# Substitutions in an antibody Fv directed at a Novosphingobium HPt domain-containing protein

Target, the HPt domain-containing protein: MDLIDRELTLSQFEALPPEVVAPLCEATASDLREWSLRLLEAVVAEDPEAVRRARHSLKGLCANFGADSVMQHAGGDLRPPEARARFQDCIEATITAVLAIAAPLIPQ

Starting Fv: VH: EVQLVQSGAEVKKPGSSVKVSCKASGYTFNDYYISWVRQAPGQGLEWMGVIITRIGYTNYAQKFQGRVTITADESTSTAYMELSSLRSEDTAVYYCARMDFHGQSAILYWGQGTLVTVSS VL: NFMLTQPHSVSESPGKTVTISCTRSSGSIGRQSVQWYQQRPGSAPTTVIYESSERPSGVPDRFSGSIDSSSNSASLTISGLKTEDEADYYCQSSELSFSPLVFGGGTKLTVL

Predicted structure:
Amino acid sequence: MDLIDRELTLSQFEALPPEVVAPLCEATASDLREWSLRLLEAVVAEDPEAVRRARHSLKGLCANFGADSVMQHAGGDLRPPEARARFQDCIEATITAVLAIAAPLIPQ
Amino acid sequence: EVQLVQSGAEVKKPGSSVKVSCKASGYTFNDYYISWVRQAPGQGLEWMGVIITRIGYTNYAQKFQGRVTITADESTSTAYMELSSLRSEDTAVYYCARMDFHGQSAILYWGQGTLVTVSS
Amino acid sequence: NFMLTQPHSVSESPGKTVTISCTRSSGSIGRQSVQWYQQRPGSAPTTVIYESSERPSGVPDRFSGSIDSSSNSASLTISGLKTEDEADYYCQSSELSFSPLVFGGGTKLTVL
């Protein structure tokens, strides 16, 4: 299971004006962290509607980059603390991978 | 429940400007992008542009570049589309639309539409 | 960029099945999602298919979407056709996730 689709991710950023790449990366990282936190909070709170909403938002964010590993963890049983920890590690690794693809495209 | 409520119909003279508002509710405003789409009488749907609400970045269809300005105000959960130098062919219904996911090309929620009539 | 081509009109009888096509002129239809919107006269559009085959809450399962890579097209299929399905239908896609939205020209569905 790949963290991201590297070809898709590169194509997304190459299609944008260079000045947008850094702000979009910051928004992407912020959104992935925010929705992952909302998912974990919903699981702990046993709020199935909030779980559905957060999974849906993560699905959309992940589709932009082919982030299948995040979606697999997000769709699994997140009640065990170790499952939540693995999911958070996957989120951070995914952000790092996206930023690595974008970094050469950000103007100095 | 997600809702997009637009400002009322307008009648404008050629050469003037119009600014349509789109009040969003039922979700966190900066979590999703807003697109504007118009439809002239008897015609199809035409994308005008999008705003990435969290960062304020806008992207406009080439046809409207230089005449359209899309803005957003998080404090009021309201997006705006302003079209200047109006002509009769700008007579259309203008829709705001919430994009499904950040950067995805899907619309799931549409405003009710705002008729703008440009007549001399 | 690319164009999405739809038939201008289609018609079919109540209870039957209709398929509306959406052909992409360049680039693969399967690289980005295809959406379908229904617009009844005098109303705002509503989304009946997103992500090529997904239905929003409240859309009947007689609406389905599919992709055919060999013809580079998407299809909206409406089974068990009802008179309230009479509307204009638009497909929509993009080049990439953050690219401009491209709409098809629309198809008028008549239910006879």

The site was largely helical. The heavy chain lay over a nonpolar patch (Val20, Pro23, Ala27) and reached Asp31, Arg38 and the stretch from His56 to Asn64, while CDR-L3 met Ser11, Gln12, Leu24 and Asn64. Target residues carry no prefix, and H: and L: mark the heavy and light chains, each numbered sequentially rather than by an antibody scheme. All structures and binding outcomes were computed, not measured. The starting Fv served as the first lead.

## Design 1

H:Asp31→Ile + H:Gly103→Asn + L:Leu96→Lys amounted to a large predicted setback. Isoleucine removed the CDR-H1 salt bridge to Arg38, while H:Asn103 in CDR-H3, like glycine, only grazed Asn64. In a shifted pose, L:Lys96 rested on Ala15 instead of Ser11 and Gln12, and neighbouring L:Ser97 lost its hydrogen bond to Asn64.

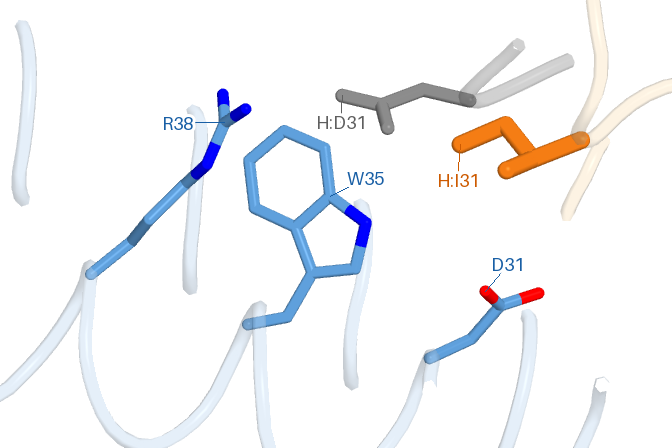
H:Asp31→Ile, with the old side chain gray, the new one orange, and target Asp31, Trp35 and Arg38 blue. Throughout, dashed lines are the polar contacts of just the one model drawn; the text follows the consensus of the predictions, so the two can differ.

## Design 2

In a word, the prediction for H:Tyr57→His + H:Asp100→Thr + L:Leu96→Val was worse. The pose moved, and H:His57 in CDR-H2 exchanged Val20 for Pro23 and a hydrogen bond to Glu26. H:Thr100 in CDR-H3 lost a marginal contact with His56, and the shorter L:Val96 kept Gln12 but traded Ser11 for Leu16.

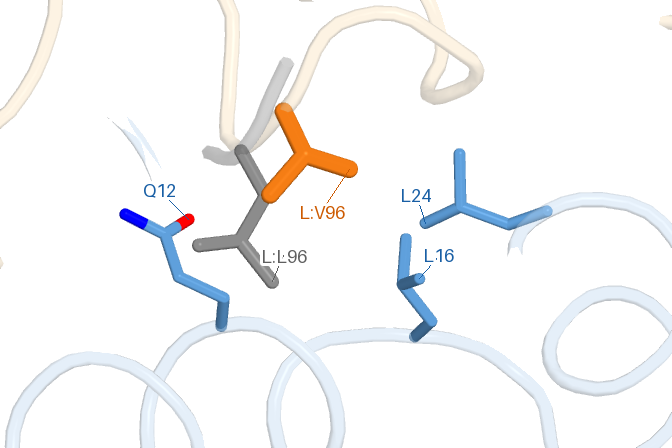
L:Leu96→Val near Gln12, Leu16 and Leu24, with the old binder superposed on the new pose.

## Design 3

Relative to the current lead, H:Gly103→Asn + L:Ser97→Pro was predicted to strongly disfavor complex formation. L:Ser97 had hydrogen-bonded to Gln12 and Asn64, and proline has neither a hydroxyl nor a backbone NH. That loss may have mattered, but no reliable pose emerged to show the new contacts.

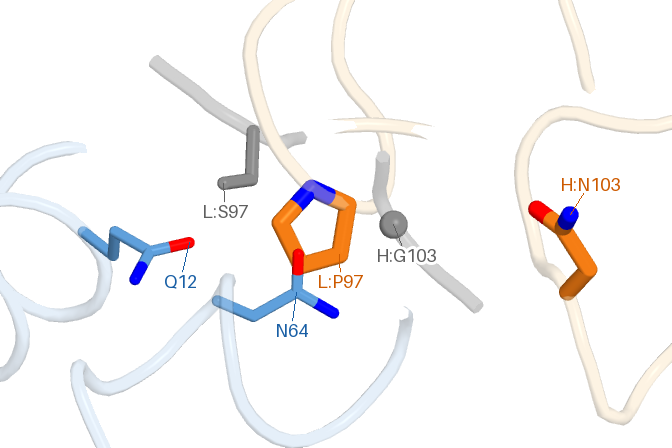
L:Ser97→Pro and H:Gly103→Asn with Gln12 and Asn64.

## Design 4

H:Asp31→Glu + H:Gln104→Arg was a predicted improvement and became the current lead. Glutamate preserved the negative charge and the Arg38 salt bridge. In CDR-H3, arginine gave up glutamine's packing and hydrogen bond at Gly60 and merely brushed Asn64. L:Phe98 gained Leu16, but the contacts did not clearly explain the result.

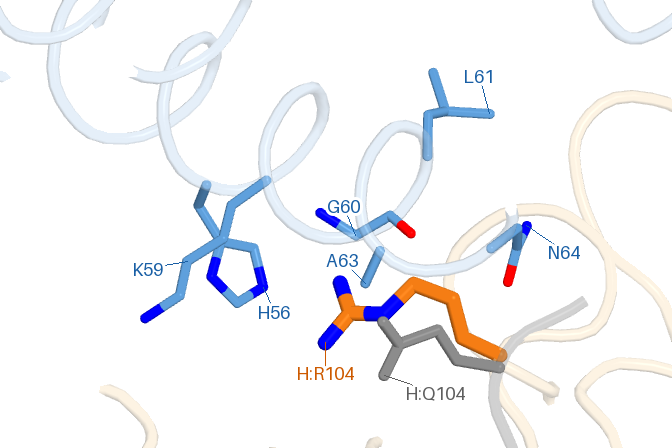
H:Gln104→Arg beside Gly60, Ala63 and Asn64.

## Design 5

The computed verdict on L:Ser97→Pro + L:Phe98→Tyr was worse. Proline still lay against Gln12 and Asn64 but bonded to neither amide, a plausible cost. Tyrosine retained Leu24 while losing Gln12 and Leu16, the latter now met by H:Tyr57.

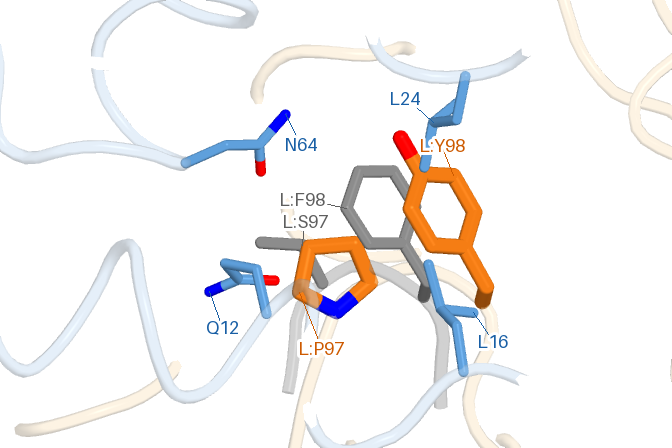
L:Ser97→Pro and L:Phe98→Tyr among Gln12, Leu16, Leu24 and Asn64.

## Design 6

Against the current lead, H:Gly103→Ser + L:Ser97→His appeared to strongly disfavor the modelled complex. Histidine kept the backbone bond to Gln12 and a bond to Asn64, but lost the side-chain bond to Gln12, from which L:Phe98 also withdrew. H:Ser103 scarcely reached Gly60, although H:His102 gained a backbone bond there. Added bulk at either small residue may have been responsible.

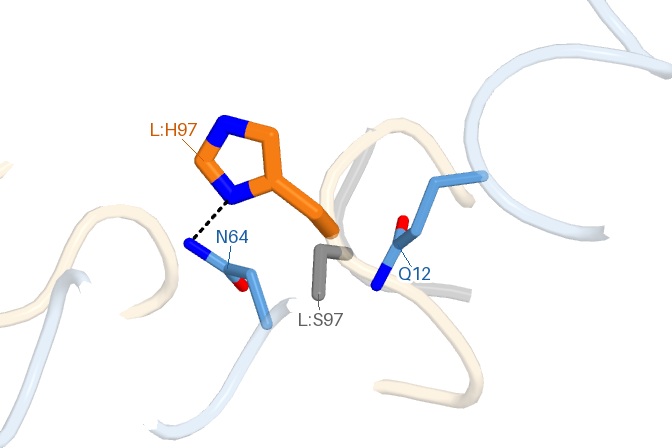
L:Ser97→His with Gln12 and Asn64.

## Design 7

H:Ser105→Ala + L:Ser97→Pro + L:Phe98→Tyr was a predicted setback. The CDR-H3 position made no lasting contact before or after. Proline again removed serine's hydrogen bonds, and tyrosine held only Gln12, losing the ring's hydrophobic contacts with Leu16 and Leu24.

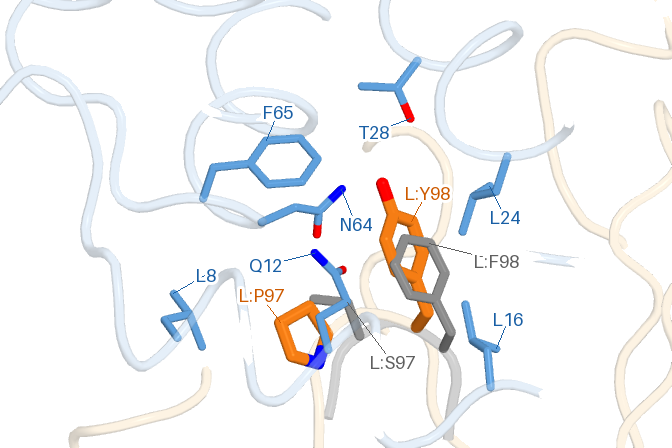
L:Ser97→Pro and L:Phe98→Tyr near Gln12, Leu16, Leu24 and Asn64.

## Design 8

In a word, H:Met99→Gly + L:Phe98→Tyr was predicted to be better, and it became the current lead. With L:Ser97 present, tyrosine left Gln12 but kept its ring on Leu16 and Leu24 and added a hydrogen bond to Asn64. H:Tyr57 gained Leu16, while H:Glu31 lost its salt bridge. Neither H:Met99 nor its replacement in CDR-H3 held the target, although an indirect contribution remained possible.

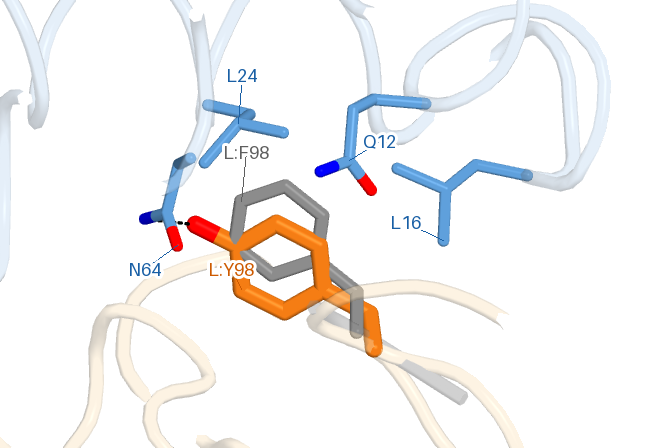
L:Phe98→Tyr among Gln12, Leu16, Leu24 and Asn64.

## Design 9

Relative to the current lead, H:Arg104→Gln + L:Ser97→Pro was expected to disfavor binding. Arginine had by now settled against Gly60, a contact glutamine lacked. Proline replaced serine's hydrogen bonds with packing on Leu8 and Asn64, and L:Tyr98 lost Leu16. New contacts from H:Asp100 and H:Phe101 apparently did not compensate.

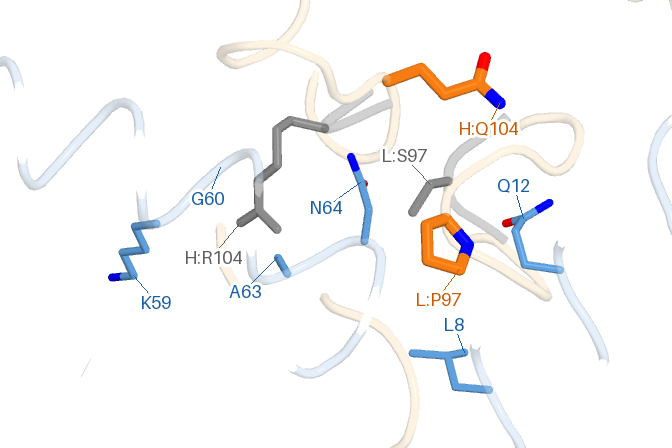
L:Ser97→Pro and H:Arg104→Gln with Leu8, Gln12, Gly60 and Asn64.

## Design 10

H:Arg104→Phe + L:Tyr98→Phe produced a computed setback. H:Phe104 did not maintain the Gly60 contact. L:Phe98 covered Gln12, Leu16 and Leu24 but, lacking the hydroxyl, could not bond to Asn64. Either loss could have contributed.

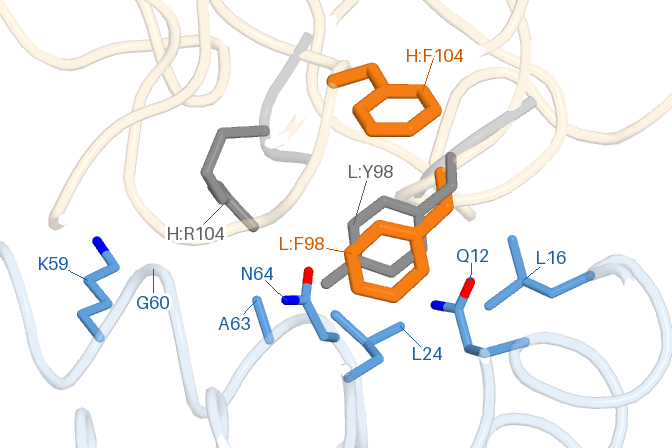
L:Tyr98→Phe and H:Arg104→Phe with Leu16, Leu24, Gly60 and Asn64.

## Design 11

Put briefly, L:Leu96→Lys + L:Tyr98→Phe was predicted to be far worse. The Fv adopted a different pose, with lysine off Ser11 and Gln12 and only skimming Glu14, Ala15 and Leu16. Phenylalanine lay on Leu16 and Pro17, without Leu24 or Asn64. A flexible, charged chain seemed a poor substitute for leucine's compact packing.

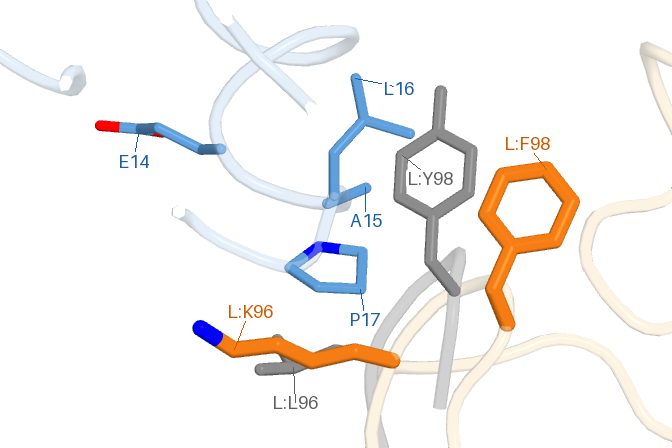
L:Tyr98→Phe and L:Leu96→Lys near Glu14 to Pro17, with the old binder superposed on the new pose.

## Design 12

Compared with the current lead, H:Arg104→Gln + L:Leu96→Gly strongly disfavored the modelled complex. Without a side chain, L:Gly96 lost Ser11 and hardly met Gln12. The Gly60 contact and the bond from L:Tyr98 to Asn64 also disappeared, although H:Glu31 regained Arg38.

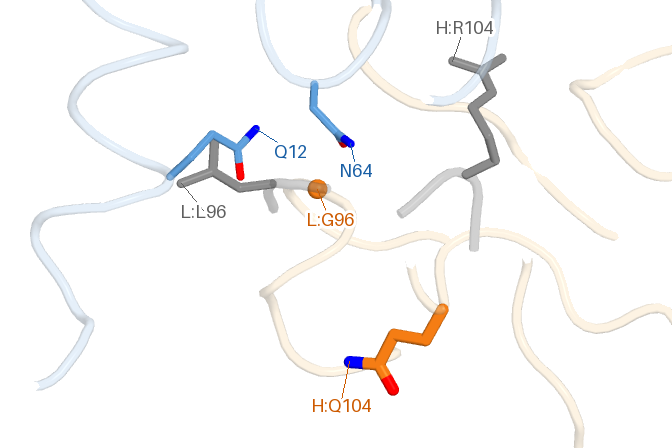
L:Leu96→Gly and H:Arg104→Gln near Gln12 and Asn64, with the old binder superposed on the new pose.

## Design 13

H:Arg54→Pro + H:Arg104→His + L:Leu96→His was a large predicted setback. In CDR-H2, proline abolished both the packing on Ala27 and the salt bridge to target Asp31. H:His104 lost Gly60, and the more polar L:His96 kept Ser11 but exchanged Gln12 for Ala15.

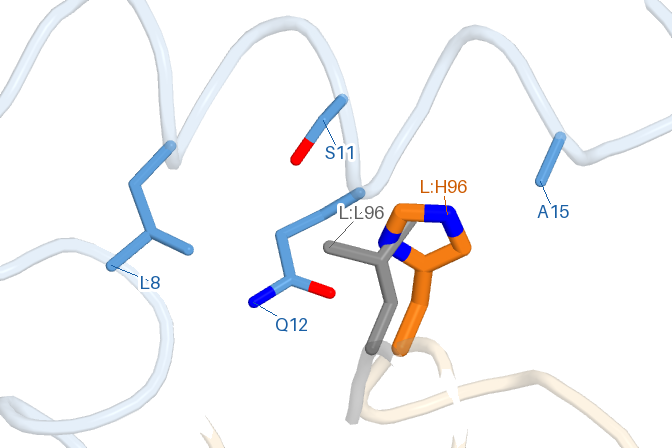
L:Leu96→His beside Leu8, Ser11, Gln12 and Ala15.

## Design 14

The computed verdict on H:Arg54→Asn + L:Gln32→Phe + L:Leu96→Thr was far worse. Short, neutral asparagine could not replace the salt bridge to Asp31 and only grazed Ala27. L:Phe32 in CDR-L1 lost a faint contact with Leu8, the smaller L:Thr96 held Gln12 alone, and L:Tyr98 no longer bonded to Asn64.

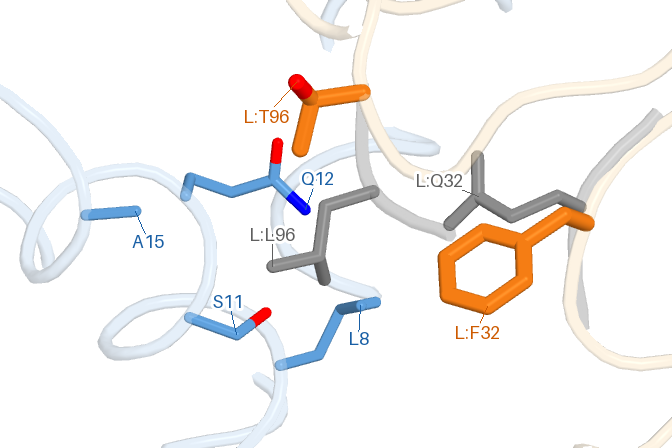
L:Leu96→Thr and L:Gln32→Phe with Leu8, Ser11, Gln12 and Ala15.

## Design 15

Relative to the current lead, H:Arg104→Gln + L:Gln32→Asn + L:Ser97→Pro was predicted to strongly disfavor association. Glutamine left Gly60, asparagine fell short of Leu8, and proline merely rested on Asn64. L:Leu96 also lost Ser11 and L:Tyr98 its bond to Asn64, suggesting a disturbance across CDR-L3.

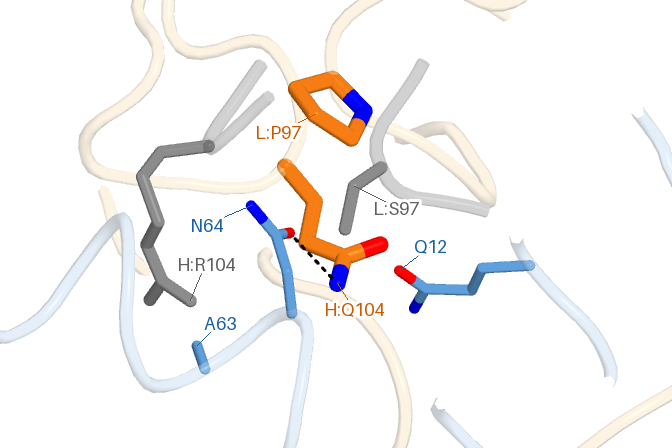
L:Ser97→Pro and H:Arg104→Gln near Gln12, Ala63 and Asn64, with the old binder superposed on the new pose.

## Design 16

H:Phe101→Trp + L:Ser97→Gln + L:Tyr98→Val brought a large computed setback. The pose shifted, and the bulkier tryptophan in CDR-H3 left Ala27 for a glancing contact with Asp31. Glutamine lay on Leu24 and Asn64, keeping only the backbone bond to Gln12. Valine, much shorter than tyrosine, lost Leu24 and Asn64 and scarcely reached Leu16.

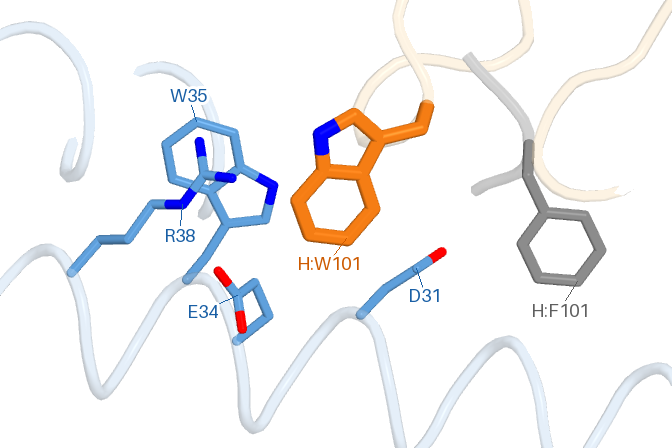
H:Phe101→Trp near Asp31, Glu34, Trp35 and Arg38, with the old binder superposed on the new pose.

## Design 17

In a word, the prediction for H:Phe101→Pro + L:Tyr98→Phe was worse. Proline gave up the aromatic packing on Ala27 and just brushed Ser57. L:Phe98 retained both target leucines but not the bond to Asn64. The restored salt bridge from H:Glu31 to Arg38 apparently could not offset these losses.

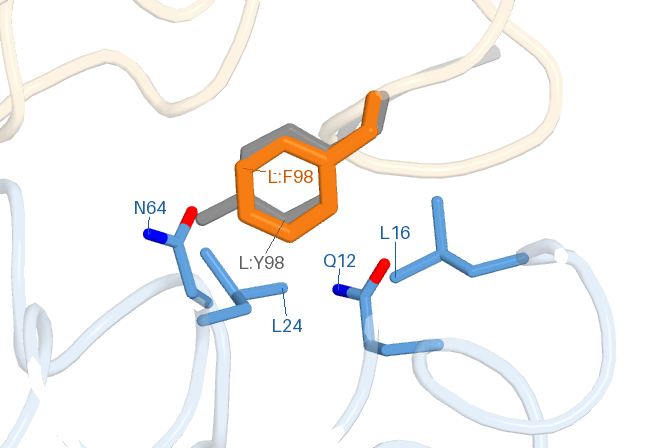
L:Tyr98→Phe with Gln12, Leu16, Leu24 and Asn64.

## Design 18

Against the current lead, H:Glu31→Asp + H:Tyr33→Lys + H:Asp100→Glu was predicted to favor complex formation, and it was retained. Neither CDR-H1 position held the target before or after. H:Glu100, one methylene longer than aspartate, formed a hydrogen bond to His56, and the H:Gly103 backbone gained bonds to Gly60 and Asn64. Better seating of CDR-H3 was a plausible cause, though no substitution was tested alone.

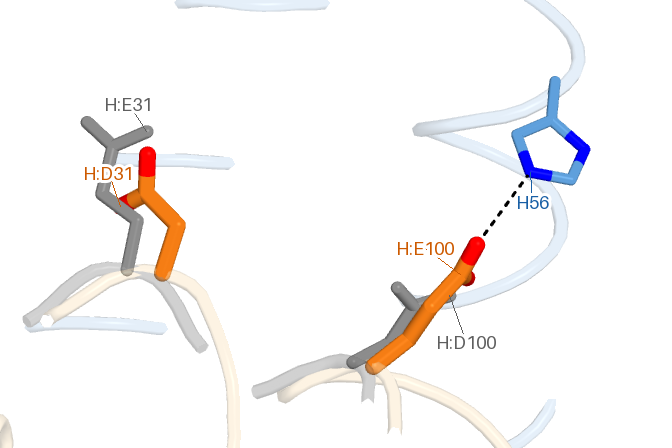
H:Asp100→Glu and H:Glu31→Asp with His56.

## Final design

Design 18 was the best overall: VH: EVQLVQSGAEVKKPGSSVKVSCKASGYTFNDYKISWVRQAPGQGLEWMGVIITRIGYTNYAQKFQGRVTITADESTSTAYMELSSLRSEDTAVYYCARGEFHGRSAILYWGQGTLVTVSS VL: NFMLTQPHSVSESPGKTVTISCTRSSGSIGRQSVQWYQQRPGSAPTTVIYESSERPSGVPDRFSGSIDSSSNSASLTISGLKTEDEADYYCQSSELSYSPLVFGGGTKLTVL

It carried H:Tyr33→Lys + H:Met99→Gly + H:Asp100→Glu + H:Gln104→Arg + L:Phe98→Tyr, with H:Asp31 restored. Its interface was modelled with confidence, and its predicted binding was far better than that of the starting Fv.

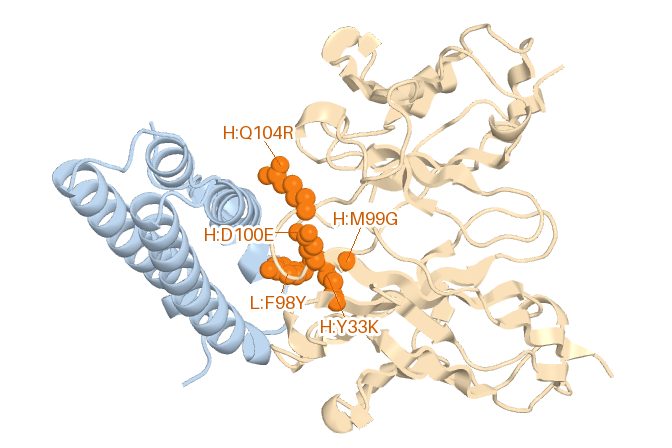
The final complex, with the target pale blue, the binder pale orange and side chains that differ from the start as orange spheres.

## What the predictions favored

Because substitutions always came in groups, preferences at single positions remained inferences. In CDR-L3, the predictions favored nonpolar L:Leu96 against Ser11 and Gln12, small L:Ser97 hydrogen-bonding to Gln12 and Asn64, and, alongside that serine, L:Tyr98 with its ring on Leu16 and Leu24 and its hydroxyl at Asn64. Acidic L:Glu51, never varied, paired with Lys59.

In CDR-H2, they favored positively charged H:Arg54 opposite Asp31, with hydrophobic H:Ile55 and H:Tyr57 covering the patch from Leu16 to Leu24. In CDR-H3, they favored an acid long enough to reach His56 (H:Glu100), a phenyl ring on Ala27 (H:Phe101), H:His102 bonded to Asp31, H:Gly103 presenting its backbone to Gly60 and Asn64, and long H:Arg104 reaching the Ala63 backbone.

The changes to avoid were replacing L:Leu96, placing proline or larger residues at L:Ser97, adding a side chain at H:Gly103, exchanging H:Phe101 for tryptophan or proline, and removing either interface arginine. The salt bridge to Arg38 appeared dispensable for predicted binding.